Interviewer: The target is a DUF669 domain-containing protein: MKKPNNYDNTAVQGAFEPLKLGGHVCKIIKLEETKSSTGKDMLKIALDIAEGEQAGYYKKQFDSDTRADKKWGCMVYVVVEDKDGNTSTGFKTFCDSAEKSNGGFAIKWGEDFGPQFKGKLVGGVFGREEYKNNNQELKFSTKCRYFVTVDKARKGVDAPKDKLLQGVIHDRDMAPTNNEEEDDMPF

The starting design is a 69-residue minibinder: MTEEEEYEELKRQFIEAANRIRYLYHENYYDKMSKDFNKLIEIAKKNPAFIEATNEIFQDYLGYAVFDQ

Structure prediction before any mutation:
């Protein structure tokens, strides 16, 4: 018997499975206006998975988290303006996804900017990034890399390539990951 | 201390701060990341060789570059 397709990535029944990489239809749980560490205007966007077999993924993760200061697992930060004070590409892309993905929704500019997005759908594209945990062990974490429309997410979006931790010597047994193309889509 | 030794110490500090940013981000401690971002800026101000790497990390997590060019 040959190894079935996707065997290595298939979760055991009853285990908390990782989020499937690639495109997901997401729901905006909350959107806040905030400042970066250097004083730049930003959006702080909390998402959950809205559709498919992993719908509610981040709520389940949050509800199962026993840490005293538990945090929402899917946060995306979007700078509002570029260095020249014009609309950033990331901000435009997010807003475009929200308007194209929610029939009749037109963004209202003003003091109630954040609340209008609550419950709205966007497409998110999820990939992995390598990090060291508290025990200095190499782990992968799944994060939303960029926004697309809900329609594009429903059609399917290929997973972006893993981001490997720089300055770390990786085990030769981890070398089988084929990476001929760089994904330099900035977020 | 030589210029090479000073560079290697800054590189060690940079990698440490970058790894803490990744750790805090991936453990969802977003509110605790500011001091490590500020450390990257501090290092890049001391040695321009770290400007590009600082901008990449800011771009990856905050969506903007902090240094011109």
């Amino acid at each position: 018997m040959k190894k079935p397709n996707n065997y290595d990535n298939t979760a055991v029944q009853g285990a908390f499975e990782p989020l499937k990489l690639g495109g997901h239809v997401c729901k905006i749980i909350k959107l806040e206006e905030t400042k970066s560490s250097t004083g730049k205007d930003m959006l702080k966007i909390a998402l959950d998975i809205a559709e498919g077999e992993q719908a509610g993924y981040y709520k389940k993760q949050f509800d199962s988290d026993t840490r005293a200061d538990k945090k929402w697992g899917c946060m995306v930060y979007v700078v509002v303006e570029d260095k020249d004070g014009n609309t950033s590409t990331g901000f435009k892309t997010f807003c475009d996804s929200a308007e194209k993905s929610n029939g009749g929704f037109a963004i209202k500019w003003g003091e109630d900017f954040g609340p209008q997005f609550k419950g709205k759908l966007v497409g998110g594209v999820f990939g992995r990034e390598e990090y060291k945990n508290n025990n200095q062990e190499l782990k992968f974490s799944t994060k939303c890399r960029y926004f697309v429309t809900v329609d594009k997410a429903r059609k399917g979006v290929d997973a972006p390539k893993d981001k490997l931790l720089q300055g770390v010597i990786h085990d030769r047994d981890m070398a089988p990951t084929n990476n001929e193309e760089e994904d330099d889509m900035p977020f | 201390m030589t210029e090479e030794e000073e560079y290697e110490e800054l590189k060690r500090q940079f990698i440490e701060a970058a790894n803490r940013i990744r750790y805090l981000y991936h453990e969802n401690y977003y509110d605790k990341m500011s001091k490590d971002f500020n450390k990257l800026i501090e290092i890049a101000k001391k040695n321009p060789a770290f400007i590009e790497a600082t901008n990449e990390i800011f771009q990856d997590y905050l969506g903007y570059a902090v240094f011109d060019q």

Where do they meet?

Designer: The binder's first helix lies against target strand residues Glu129, Tyr131 and Lys143. The following loop reaches the target's Arg67, Lys71 and Tyr77, while the third helix meets its Met42 and Lys163. Every verdict on binding here comes from a prediction, so outcomes and structures alike are computed, not measured.

Interviewer: The first candidate edits the binder with Gly63→Lys, at a loop glycine that grazes target Val79. What happens?

Designer: Predicted affinity is lower. The lysine cannot be placed reliably, so contacts offer no explanation.

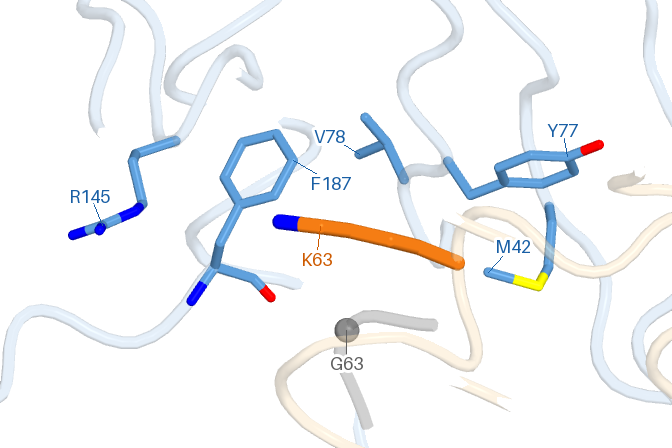
Gly63→Lys overlaid on the earlier pose near Met42 and Tyr77, with the old residue gray, the new orange and target residues blue. Each close-up shows one of several predicted models, with close polar atoms joined by dashes; the text goes by what most predictions agree on, which may be fewer bonds.

Interviewer: And Tyr25→Arg, in the first helix? The tyrosine rests against target Lys143 and hydrogen-bonds to it through its own backbone.

Designer: That is predicted to strengthen binding greatly, and it becomes the parent, the design that further edits build on. Arg25 keeps the backbone bond and adds a salt bridge to target Glu129. Charge pairing probably helps, though the pose also shifts and binder Arg22 gains contacts.

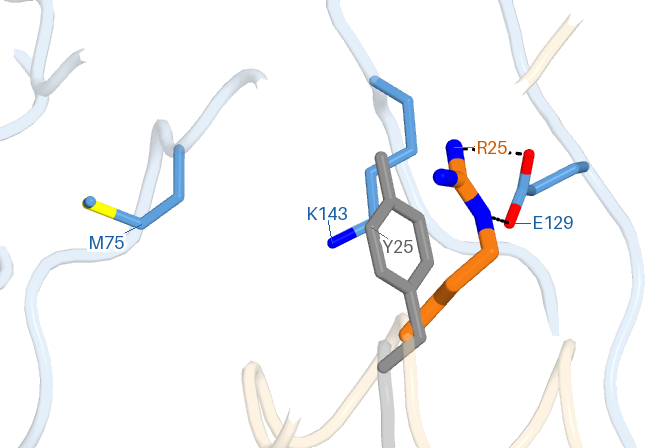
Tyr25→Arg with target Met75, Glu129 and Lys143.

Interviewer: What about Gly63→His? In this parent's model, the glycine makes a backbone hydrogen bond with target Gly90.

Designer: It comes out far behind in the prediction, with no dependable pose. Given the lysine result, this loop may need glycine's flexibility or small size.

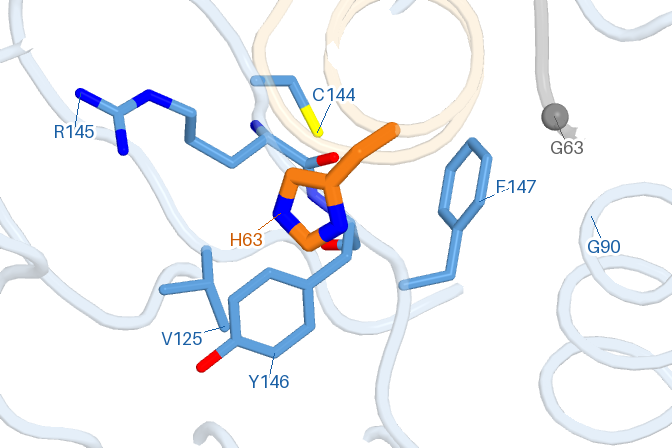
Gly63→His overlaid on the parent's pose near target Gly90 and Arg145.

Interviewer: Glu27→Asp shortens a side chain that here only brushes target Arg67 and Lys71. Does it matter?

Designer: Predicted affinity is much lower. Asp27 retains only a faint contact with Lys71. Shorter reach may contribute, but such light contacts hardly explain the drop.

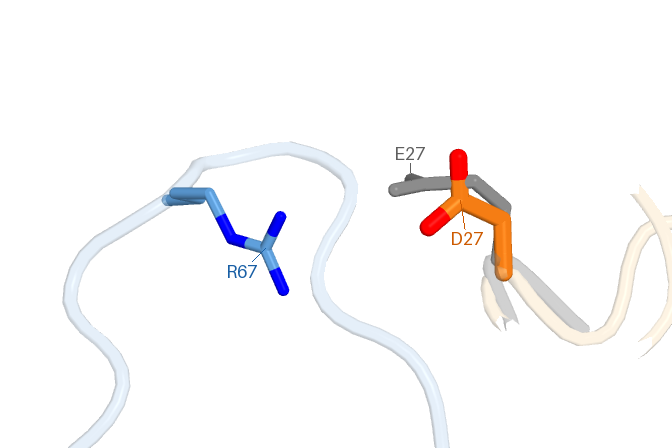
Glu27→Asp beside target Arg67.

Interviewer: How about Asn19→Gln? The asparagine lies against target Leu165 and hydrogen-bonds to the backbone of target Gln166.

Designer: This edit is expected to enhance affinity and is carried forward. Gln19 keeps both contacts, and binder Ala18 now meets Gln166. The extra methylene may let the helix settle more comfortably.

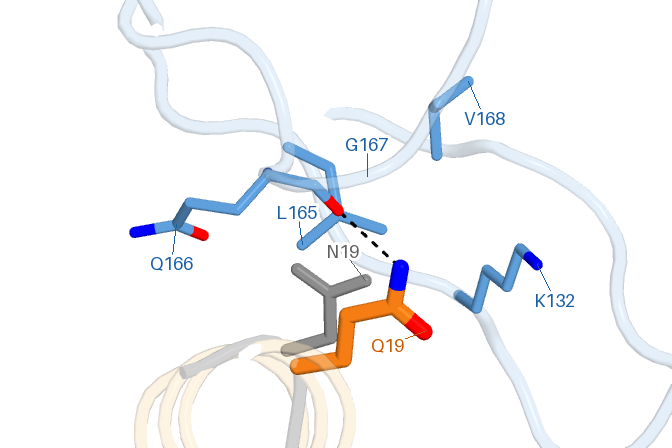
Asn19→Gln with target Leu165 and Gln166.

Interviewer: Then Arg22→Asn. The arginine touches target Glu129, Tyr131, Lys163 and Leu165, and bonds to the target backbone at Glu130, Lys163 and Leu164.

Designer: It is predicted to weaken binding sharply. No trustworthy pose emerges, but asparagine is presumably too short to span that network.

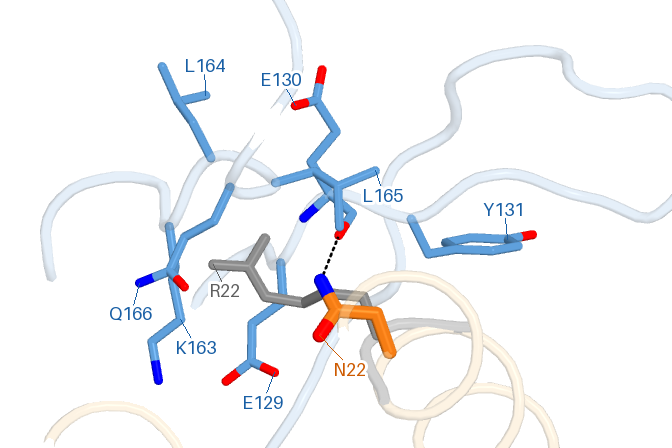
Arg22→Asn among target Glu129, Tyr131, Lys163 and Leu165.

Interviewer: One candidate combines Glu27→Leu, Ser34→Asp and Asp60→Trp. Here Glu27 is modelled in a salt bridge with target Arg67, Ser34 touches target Ser37, and Asp60 pairs with target Lys163.

Designer: It comes out ahead in the prediction, and all three edits join the parent. Leu27 bonds to Arg67 through its own backbone, Asp34 still touches Ser37, and Trp60 lies against target Arg145 and Lys163. An aromatic ring may suit those long cationic side chains, but no single edit can take the credit.

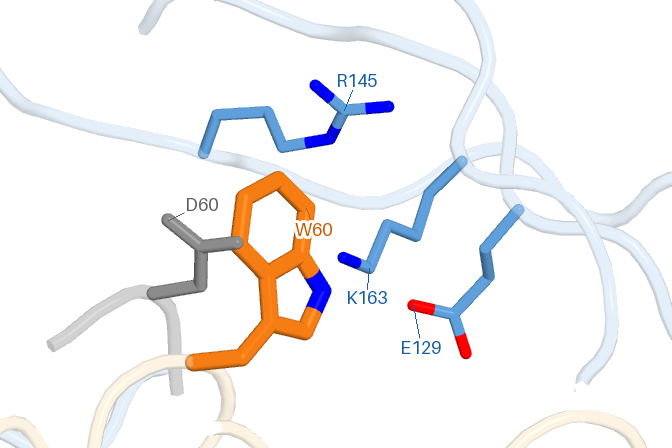
Asp60→Trp with target Glu129, Arg145 and Lys163.

Interviewer: What of Tyr23→His, Tyr30→Trp and Asp31→Glu together? Tyr23 contacts target Tyr131 and Asn133 and bonds to Asn134. Tyr30 contacts target Met75 and Tyr77 and bonds to Lys143. Asp31 pairs with target Lys71.

Designer: Predicted affinity is far lower. The pose shifts, His23 keeps its neighbours without the hydrogen bond, Trp30 retains only Tyr77, and Glu31 scarcely reaches Lys71. Any of these losses could contribute.

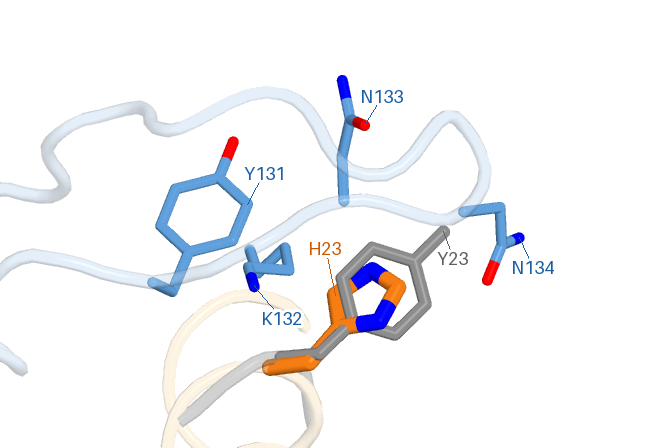
Tyr23→His with target Tyr131, Asn133 and Asn134.

Interviewer: And Leu27→Lys, where the leucine's backbone bonds to target Arg67?

Designer: That is expected to reduce affinity greatly, and the pose is uncertain. Repulsion from Arg67 is plausible, though aspartate also fares poorly here, so charge cannot be the whole story.

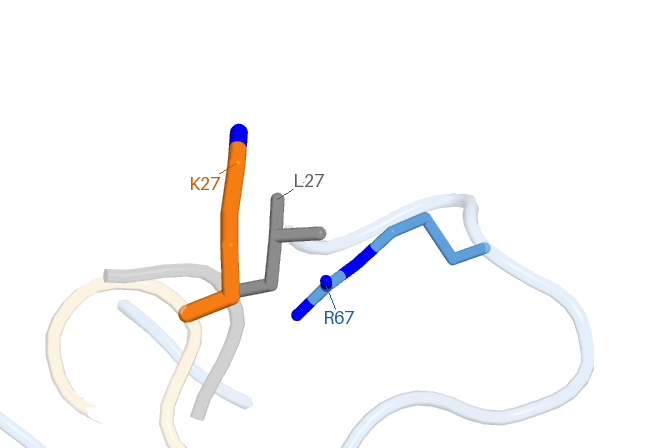
Leu27→Lys overlaid on the parent's pose beside target Arg67.

Interviewer: Gln19→Arg replaces the amide that touches target Leu165 and bonds to the target backbone at Gln166. How does it fare?

Designer: The prediction puts it far behind, without a reliable placement. Arginine may be too bulky, or poorly suited to nearby target Lys132.

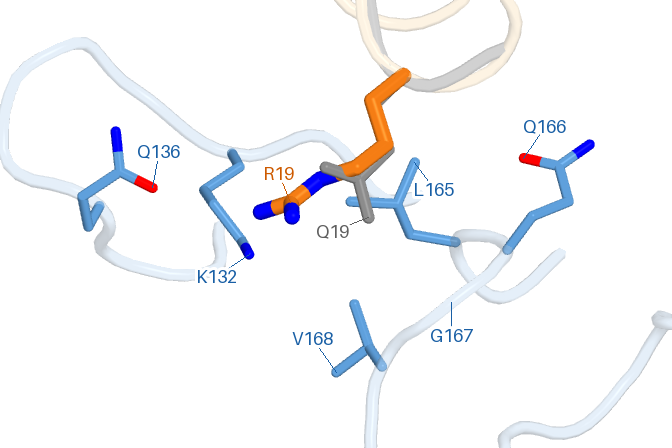
Gln19→Arg overlaid on the parent's pose near target Lys132, Leu165 and Gln166.

Interviewer: What about Leu62→Arg, at a third-helix leucine resting on target Met42?

Designer: Predicted affinity is much lower. Arg62 meets target Val79 instead, and the shifted binder loses contacts with target Phe187. A charge probably fits this hydrophobic spot badly.

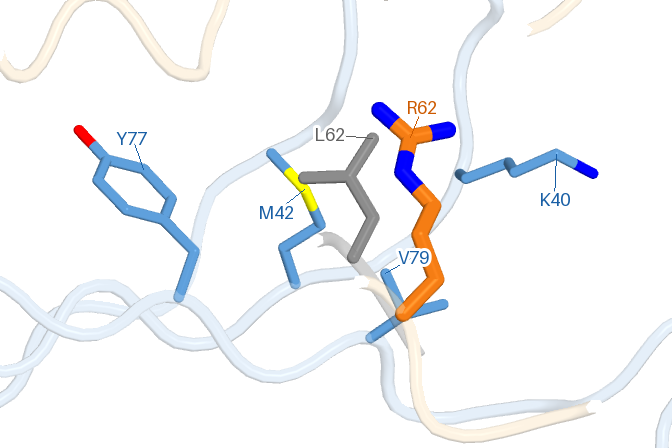
Leu62→Arg with target Lys40, Met42 and Val79.

Interviewer: Consider Ile15→Val, Gln19→Ile and Tyr29→Trp. Ile15 touches target Gly167 and Met185, and Gln19 holds target Leu165 and Gln166. Tyr29 lies against target Arg67, Asp69 and Lys71, hydrogen-bonding to the first two.

Designer: Together they are predicted to weaken binding substantially. In a shifted pose, Val15 meets target Ile169, Ile19 touches target Lys132 and Leu165 without the Gln166 bond, and Trp29 keeps only Lys71. Lost hydrogen bonds are a likely cost, though the effects cannot be separated.

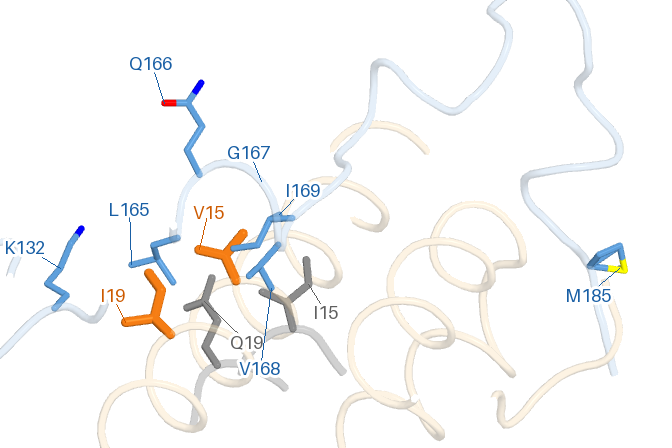
Gln19→Ile and Ile15→Val with target Leu165, Gln166, Ile169 and Met185.

Interviewer: And Tyr29→Arg alone, at that same contact with target Arg67, Asp69 and Lys71?

Designer: It comes out behind in the prediction. Arg29 merely skims Lys71, and both hydrogen bonds disappear. This largely basic target loop seems to prefer a neutral ring bearing a hydroxyl.

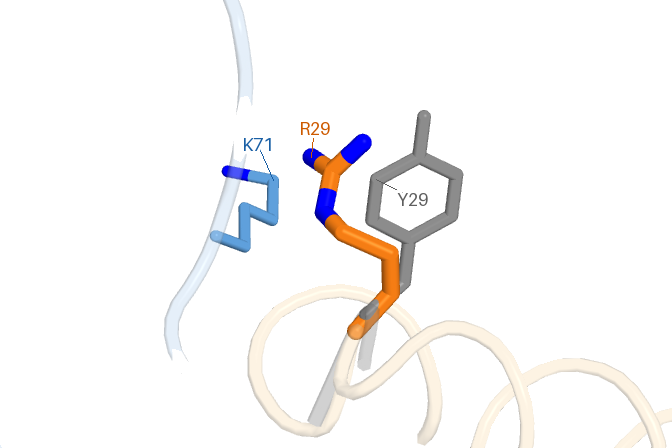
Tyr29→Arg beside target Lys71, with the parent overlaid on the new pose.

Interviewer: Phe14→Tyr adds a hydroxyl to a ring lying against target Phe187. What follows?

Designer: Predicted affinity is lower. Tyr14 still meets Phe187, while contacts elsewhere drop away, including binder Ala18 with target Gln166. The local contact does not explain the result.

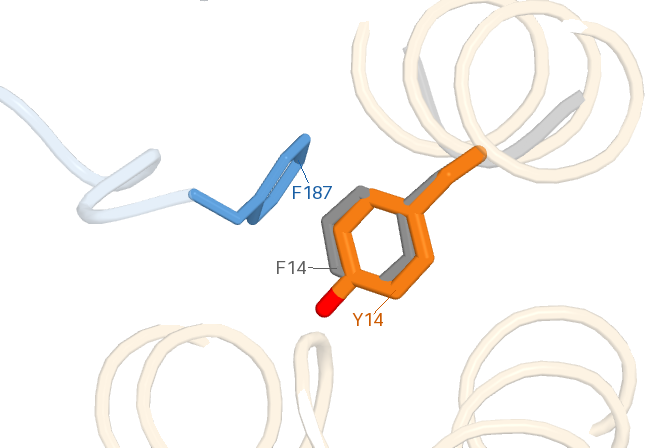
Phe14→Tyr beside target Phe187, with the parent overlaid on the new pose.

Interviewer: How do Lys11→Pro, Tyr30→Leu and Tyr61→Phe do together? Lys11 touches target Phe187, Tyr30 engages target Met75, Tyr77 and Lys143, and Tyr61 grazes target Tyr77 and Glu129.

Designer: They are expected to reduce affinity sharply. Pro11 makes no stable contact, Leu30 meets target Lys44 and Tyr77 without the Lys143 bond, and Phe61 rests on Glu129. Proline may disturb the helix and the lost bond may matter, but neither effect is isolated.

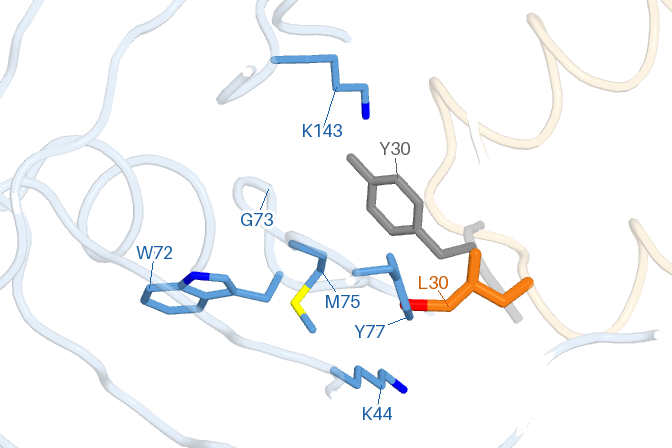
Tyr30→Leu with target Lys44, Met75, Tyr77 and Lys143.

Interviewer: Take Asn28→Asp, Tyr29→Phe and Ala53→Trp. Asn28 touches target Lys71, Trp72 and Gly73 and bonds to Lys143. Tyr29 bonds to target Arg67 and Asp69, and Ala53 touches target Pro186 and Phe187.

Designer: This candidate falls far behind in the prediction. The pose shifts, Asp28 moves to target Met75 and Tyr77, Phe29 only brushes Lys71, and Trp53 adds target Met185. Losing the Tyr29 hydroxyl may contribute, which would fit the other replacements there.

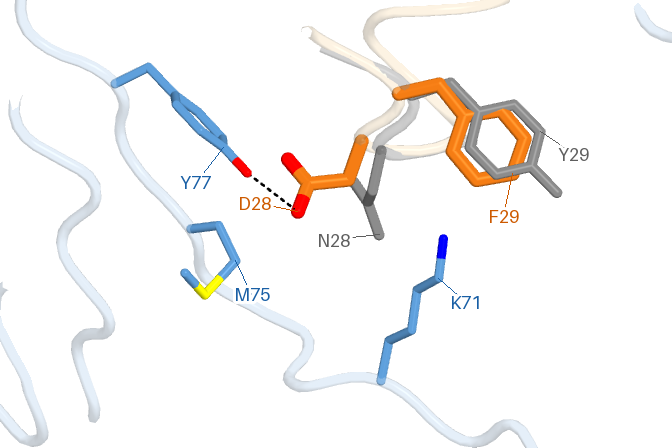
Asn28→Asp and Tyr29→Phe near target Lys71, Met75 and Tyr77, with the parent overlaid on the new pose.

Interviewer: And Glu52→Lys, reversing a charge that rests against target Pro186?

Designer: Predicted affinity is essentially unchanged, so the parent stays. Lys52 has no persistent target contact, suggesting a peripheral position.

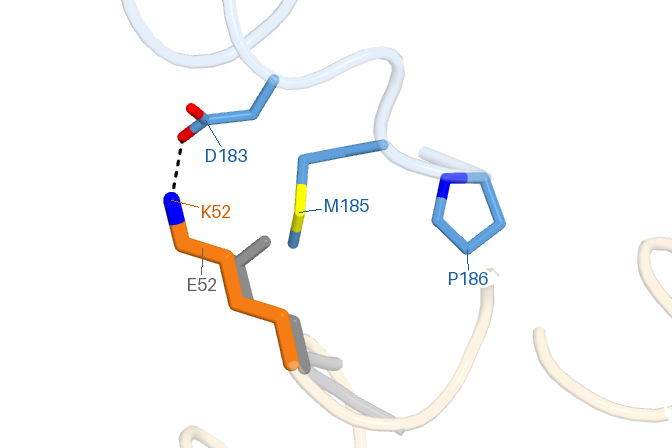
Glu52→Lys with target Asp183, Met185 and Pro186.

Interviewer: Which design is best overall?

Designer: The one carrying Asn19→Gln, Tyr25→Arg, Glu27→Leu, Ser34→Asp and Asp60→Trp. Its predicted affinity is far higher than the starting design's, and its interface is modelled with confidence: MTEEEEYEELKRQFIEAAQRIRYLRHLNYYDKMDKDFNKLIEIAKKNPAFIEATNEIFQWYLGYAVFDQ

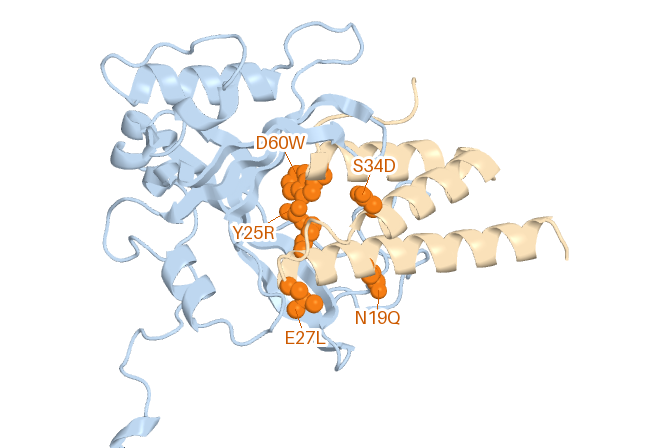
The final complex, with the target pale blue, the binder pale orange and side chains that differ from the start as orange spheres.

Interviewer: What does this target want from a binder?

Designer: The predictions favor a first helix with two arginines: Arg25 pairing with target Glu129, and Arg22 reaching the target backbone. Beside them they favor a neutral amide at binder position 19, preferably glutamine.

In the binder's loop, they favor keeping Tyr29 and Tyr30, which combine ring contacts with hydrogen bonds, although Tyr30 changes only alongside other edits. Hydrophobic binder residues Phe14 and Leu62 appear to suit target Phe187 and Met42. The binder's Leu27, Asp34 and Trp60 are supported as a set.

On the binder, the predictions argue against replacing Gly63 with a large residue, shortening Arg22, putting aspartate at 27, or adding positive charge at 19, 27, 29 or 62.